# Reading a nanobody interface, side chain by side chain

Here is our target, an ABM domain-containing protein from Actinomycetes: MSTLVTAELFAQPGRGDDVAQLLLDILGESLKHEGCEDIRILRDQNDPDHVTGLTQWTEAHHYTDYLAWRTERGFTATFEAMLTRPLVLHYYDELYHGQGVAARNEQA

And here is the nanobody we start from: QVQLQESGGGLVQPGGSLRLSCAASGDISSFYLMGWYRQSPGKQRELVATISRSDNAYHVYSVKGRFTISRENAKNAWYLQMNSLKPEDTGVYYCHAFSLEDPNSWGQGTQVTVSS

The two are predicted to dock like this:
Amino acid sequence: MSTLVTAELFAQPGRGDDVAQLLLDILGESLKHEGCEDIRILRDQNDPDHVTGLTQWTEAHHYTDYLAWRTERGFTATFEAMLTRPLVLHYYDELYHGQGVAARNEQA
Amino acid sequence: QVQLQESGGGLVQPGGSLRLSCAASGDISSFYLMGWYRQSPGKQRELVATISRSDNAYHVYSVKGRFTISRENAKNAWYLQMNSLKPEDTGVYYCHAFSLEDPNSWGQGTQVTVSS
């Protein structure tokens, strides 16, 4: 079963765009990592400095291996220098995933 | 690999000013974060100020209003203007840069001494 991981980034005031652009610029490498199944980059509609990576992995260790890979290369510490706190991680089991009527009609 | 070199340190009296420069060996227009850190005797290296790719500047509370970070992409350099210097600002100042190629680049440091 896939594991979903949210990585919430609380950028320093006015740095939400800088953080979002960095995430967008590294997506190509992230998508190629072992076990990576899906990535969405989200911005909180009520806080432009609150950016979240919503990611999906074959197993949880694939994300922790990916994060360790980034950390070893210095990305994590430098990312966090643009944030008000360390990135916030949550790991989820997907209990259900379904398509709504609107998504089904678009395939027709 | 990008190399960084600080300059502009020295000895100054309390209330004086100094301007530090960090020269990069390559194009800085794509750097995501450029910064200054300092290390005082007997303490860990601490952040002083950063400037982002979009020119968003951040200064730690202890230097806000006295220090100003800036950059010049055309010269591949960024700066720290230090005004109203205090003895507690004494330390070795290091420039730091974050790019996709070199996520954790440091200069070798320049000494700043504020003393009567």

The site is mostly helical. On the target, R15 and D18 offer charged partners beside a loop carrying Q12, P13 and G14. Nearby, L22, F75, T78, A81 and M82 make a largely nonpolar surface, with Q21, D25 and R73 around it. The nanobody's CDR2 loop meets the polar part, while CDR1 and CDR3 cover the rest. We number each chain sequentially, without an antibody scheme.

Every structure you will meet, and every gain, loss or tie, is computed rather than measured. A script picks the changes, always applying them to the nanobody that is the best design so far.

## N56Y and L100V

According to the structural model, N56Y with L100V sharply decreases binding, leaving no reliable pose. The binder's N56 had hydrogen-bonded to target R15 and the P13 backbone, while its L100 rested on target F75. Tyrosine may be too bulky and valine too short, but we cannot separate the two.

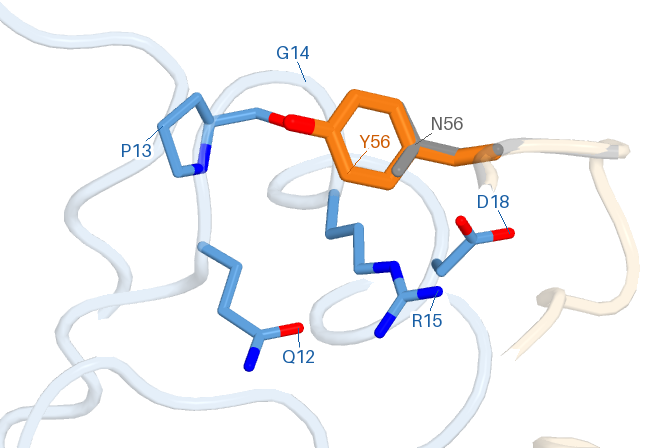
N56Y overlaid on the earlier pose near target P13 and R15, with the old side chain gray, the new one orange and target residues blue. Here and below, any dashes link polar atoms that lie close in one sampled model; the discussion ignores those that don't recur across predictions.

## S52G and F98W

Upon S52G and F98W, the complex is predicted to form far less readily, and its geometry is uncertain. Glycine removes the hydroxyl that binder S52 offered target D18. Tryptophan enlarges a CDR3 ring already lying against target L22, F75 and T78. Either could be responsible.

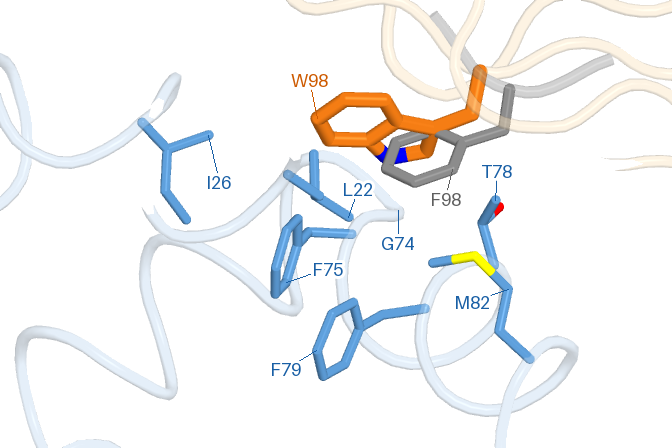
F98W beside target L22, F75 and T78.

## L33G

The modelled interface after L33G is plausibly much less stable, with no dependable placement. This CDR1 leucine had covered target A81 and M82. Glycine has no side chain, so we probably lose nonpolar burial, and may loosen the loop too.

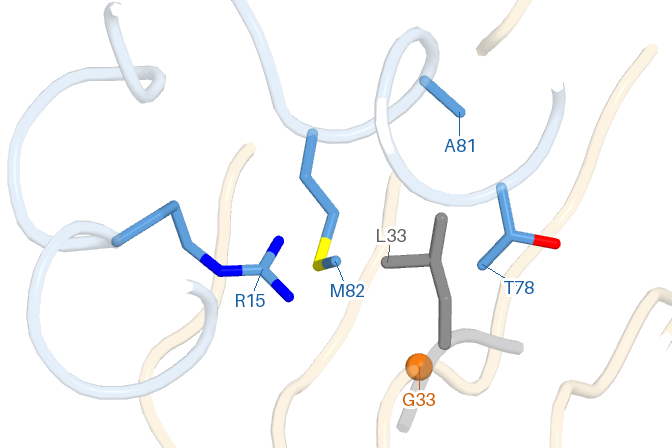
L33G near target A81 and M82.

## S52Q and P103V

The model has S52Q with P103V greatly decreasing binding, and cannot settle on a pose. Glutamine may overshoot target D18, which the short serine reached. Binder P103, in CDR3, had lain along target R73, G74 and F75, and valine lacks its rigid ring. The blame stays shared.

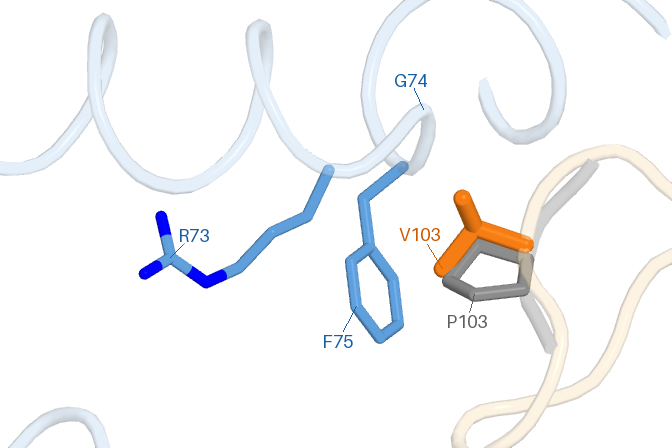
P103V overlaid on the earlier pose at target R73, G74 and F75.

## Y32I

Upon Y32I, the complex is expected to form about as readily. In CDR1, isoleucine keeps the tyrosine's contact with target L22 but gives up the hydrogen bond to D25, while other contacts reshuffle. That bond looks dispensable here. With no gain, we keep the starting design.

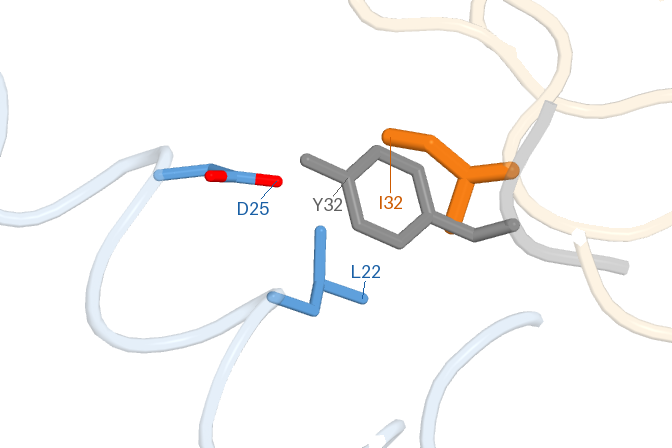
Y32I beside target L22 and D25.

## T50Y and S54D

After T50Y and S54D, the predicted interface is far less stable, and no pose is convincing. Binder T50 had hydrogen-bonded to target R15, and binder S54 to target D18. A large ring could crowd the first pairing, and a negative charge could repel D18.

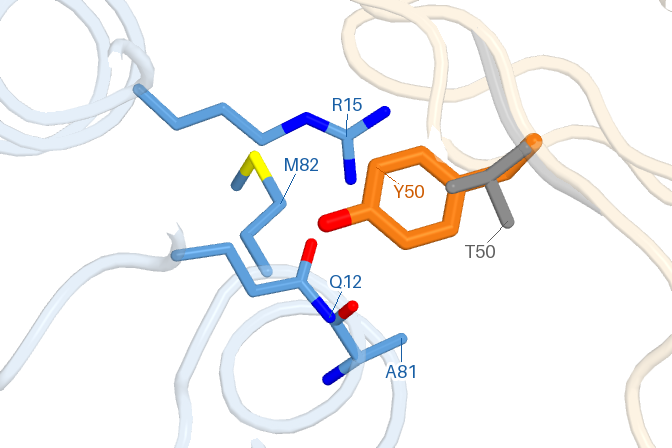
T50Y overlaid on the earlier pose near target Q12, R15 and M82.

## T50Y and L100F

According to the model, T50Y with L100F strongly decreases binding, again without a trustworthy pose. Rings replace the threonine at target R15 and the leucine on target F75. Suspicion falls on the recurring T50Y, although we never see it alone.

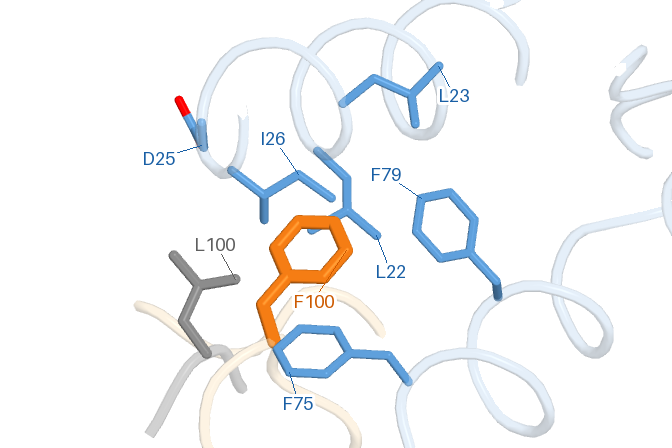
L100F overlaid on the earlier pose near target L22, I26 and F75.

## S52T and Y58Q

Upon S52T and Y58Q, the complex is predicted to form more readily. Binder T52 keeps the hydrogen bond to target D18 and adds packing against R15 and D18, as an extra methyl group might allow. Binder Q58 still touches target Q12, and now reaches R15 and hydrogen-bonds to the P13 backbone.

Notice that the gain comes even as binder R53 loses its salt bridge to target D25. We carry both changes forward.

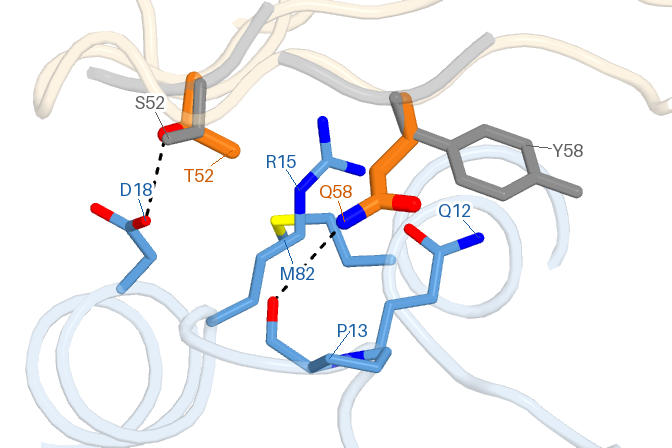
S52T and Y58Q with target Q12, P13, R15 and D18.

## F98S

The computed interface after F98S is plausibly far less stable, with no clear pose. Here a lone change swaps the ring among target L22, F75 and T78 for a small polar group. That nonpolar surface apparently needs covering.

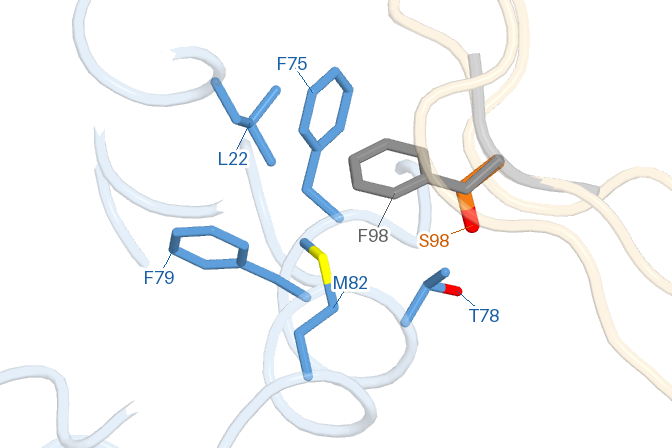
F98S overlaid on the earlier pose near target L22, F75 and T78.

## R53K and D55G

In the structural model, R53K with D55G increases binding. Binder residue 53 only grazes the target before and after, and residue 55 makes no lasting contact. Elsewhere, binder T52 reaches target M82 and binder S54 gains a backbone hydrogen bond to D18, while P103 slips off target F75.

The effect may be indirect: glycine could ease the CDR2 turn, or remove a negative charge near an acidic surface. This becomes the best design so far.

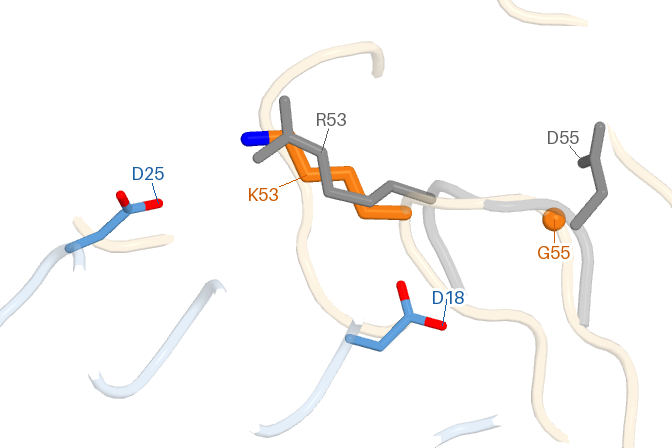
R53K and D55G near target D18 and D25.

## N56D and A57E

Upon N56D and A57E, the complex is expected to form less readily. Binder D56 makes a salt bridge with target R15, but E57 merely brushes R15, as alanine did, and binder Q58 loses its bond to the P13 backbone. Perhaps the added acids sit too near target D18. A new salt bridge evidently does not guarantee a gain, and we drop the pair.

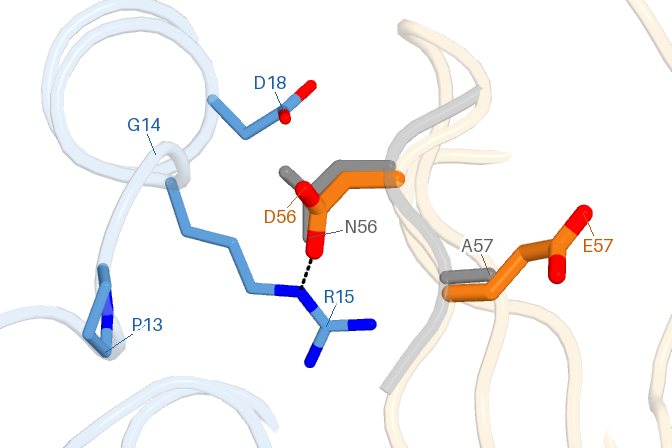
N56D and A57E beside target P13, R15 and D18.

## P103K

The modelled interface after P103K is plausibly more stable. By now the proline touches only target R73, whereas lysine lies against both R73 and F75, probably using its long hydrocarbon stem. Binder Y32 also picks up target Q21, although Q58 loses its P13 bond and F98 leaves L22. We keep the lysine.

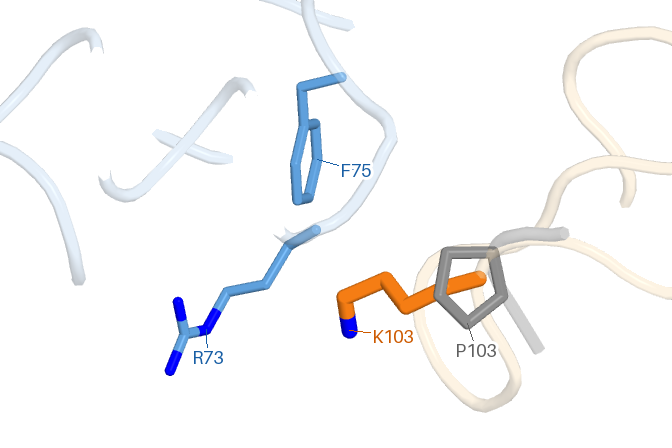
P103K against target R73 and F75.

## T52S and K103P

According to the model, restoring the original residues with T52S and K103P decreases binding. Serine still bonds to target D18 but loses threonine's packing on R15 and M82. Proline actually adds contact with target G74 and a backbone hydrogen bond to T78, so contacts alone don't explain the result. We stay with T52 and K103.

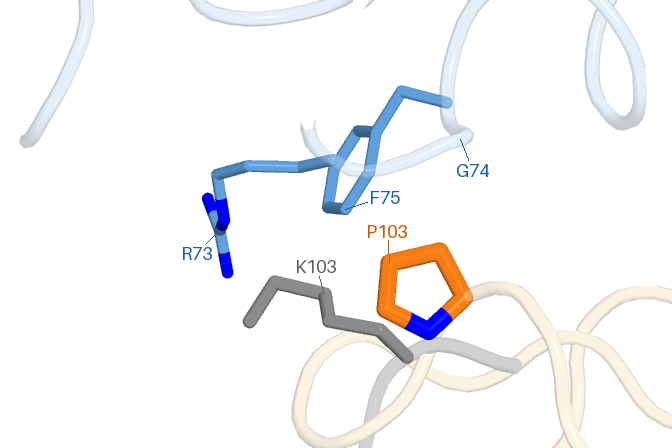
K103P beside target R73, G74 and F75.

## K53R

Upon K53R, the complex is predicted to form about as readily. Arginine restores the salt bridge to target D25, while binder Y32 loses touch with Q21. The bridge seems to buy little, which hints that D55G mattered more in the earlier pair. Lysine stays.

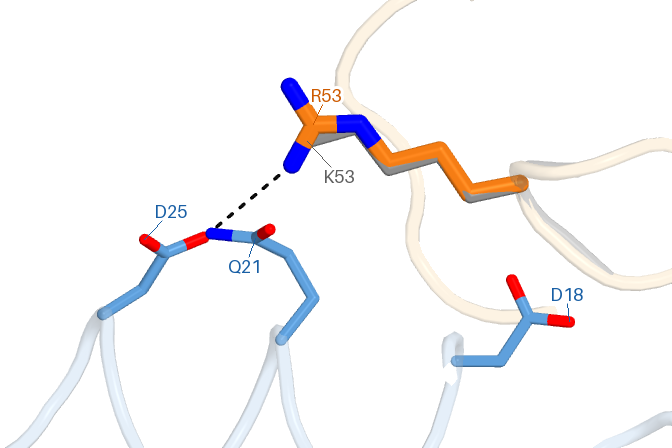
K53R near target D18, Q21 and D25.

## F98T

After F98T, the predicted interface is much less stable, and the nanobody sits in a different pose. Phenylalanine had covered target G74, F75 and T78; threonine touches R73 and F75 instead. As with serine, a small polar residue seems unable to stand in for the ring.

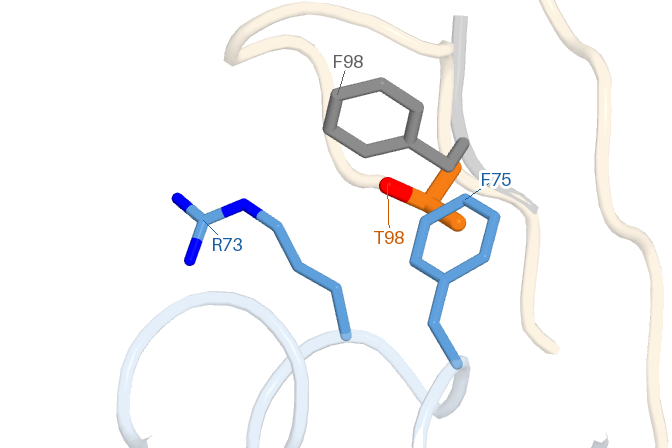
F98T with target R73 and F75, the two designs superimposed.

## K53R and Q58F

The model has K53R with Q58F steeply decreasing binding. The pose shifts, and arginine finds no steady partner. Where binder Q58 lay against target Q12 and R15, phenylalanine only skims R15, and binder N56 loses its bond to the P13 backbone. Since K53R alone was neutral, Q58F is the likely cause, perhaps because this edge prefers a side chain with a polar tip.

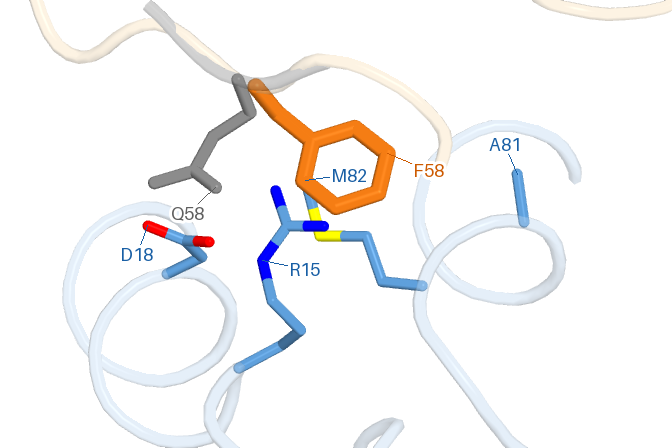
Q58F near target R15 and D18, the two designs superimposed.

## L33V and L100Y

Upon L33V and L100Y, the complex is expected to form far less readily, with no credible pose. Valine shortens the binder's reach toward target T78 and M82, while tyrosine puts a bulky ring where leucine met target F75. Either could spoil the fit.

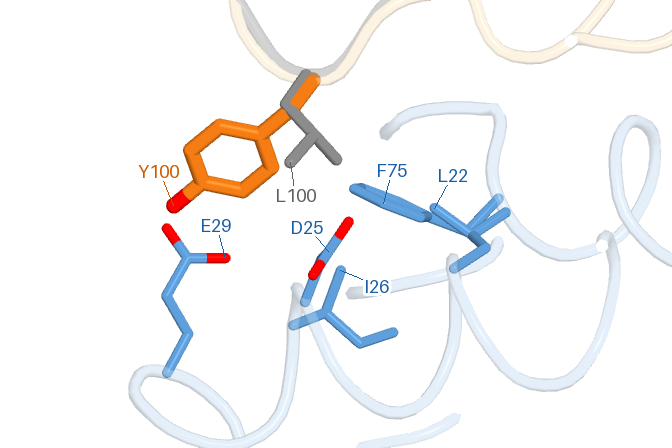
L100Y overlaid on the earlier pose near target L22, I26 and F75.

## Y32F and T50R

The computed interface after Y32F and T50R is plausibly far less stable, and the pose is unresolved. Phenylalanine cannot hydrogen-bond to target D25, but isoleucine did without that bond earlier. T50R is the stronger suspect, since it puts a long, positive side chain beside target R15.

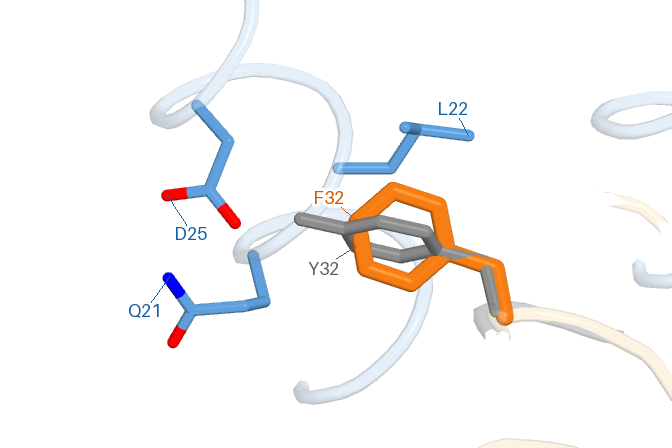
Y32F overlaid on the earlier pose at target Q21, L22 and D25.

## The design we end with

The best design overall carries S52T, R53K, D55G, Y58Q and P103K. It is predicted to bind far better than the start, with a confidently modelled interface.

Its sequence is: QVQLQESGGGLVQPGGSLRLSCAASGDISSFYLMGWYRQSPGKQRELVATITKSGNAQHVYSVKGRFTISRENAKNAWYLQMNSLKPEDTGVYYCHAFSLEDKNSWGQGTQVTVSS

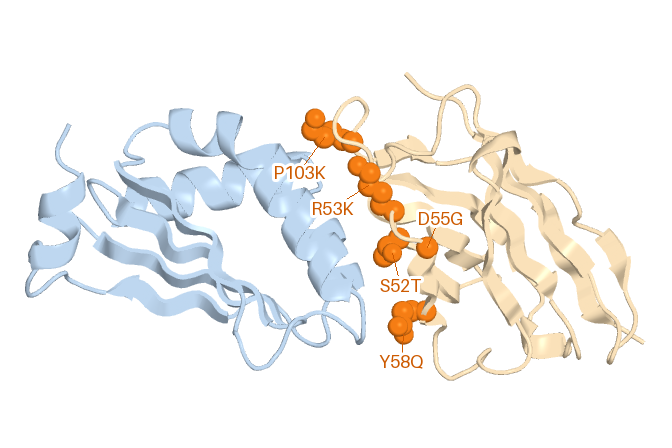
The whole final complex, with the target pale blue, the binder pale orange and side chains that differ from the start as orange spheres.

## What this target asks of a binder

Around target R15 and D18, the predictions favor compact, neutral hydrogen-bonding residues in CDR2: T50, T52, S54 and N56, with Q58 beside target Q12 and R15. Designs that put bulk or charge at 50, 54 or 56 all fare worse, although those changes always come in pairs. Phenylalanine at 58 also looks unwelcome, while glycine at 55 may help indirectly.

Over the nonpolar surface, they favor binder F98 on target F75 and T78, and binder L33 on T78 and M82. Stripping down either one alone is very costly in the model, so avoid small replacements. L100 on target F75 is worth keeping, on weaker evidence, and lysine is preferred to proline at 103, along target R73 and F75.

There is more freedom near target D25, where tyrosine or isoleucine serves at binder 32, and lysine or arginine at 53. Overall, the predictions favor a well-covered nonpolar patch and closely fitted hydrogen bonds over added salt bridges.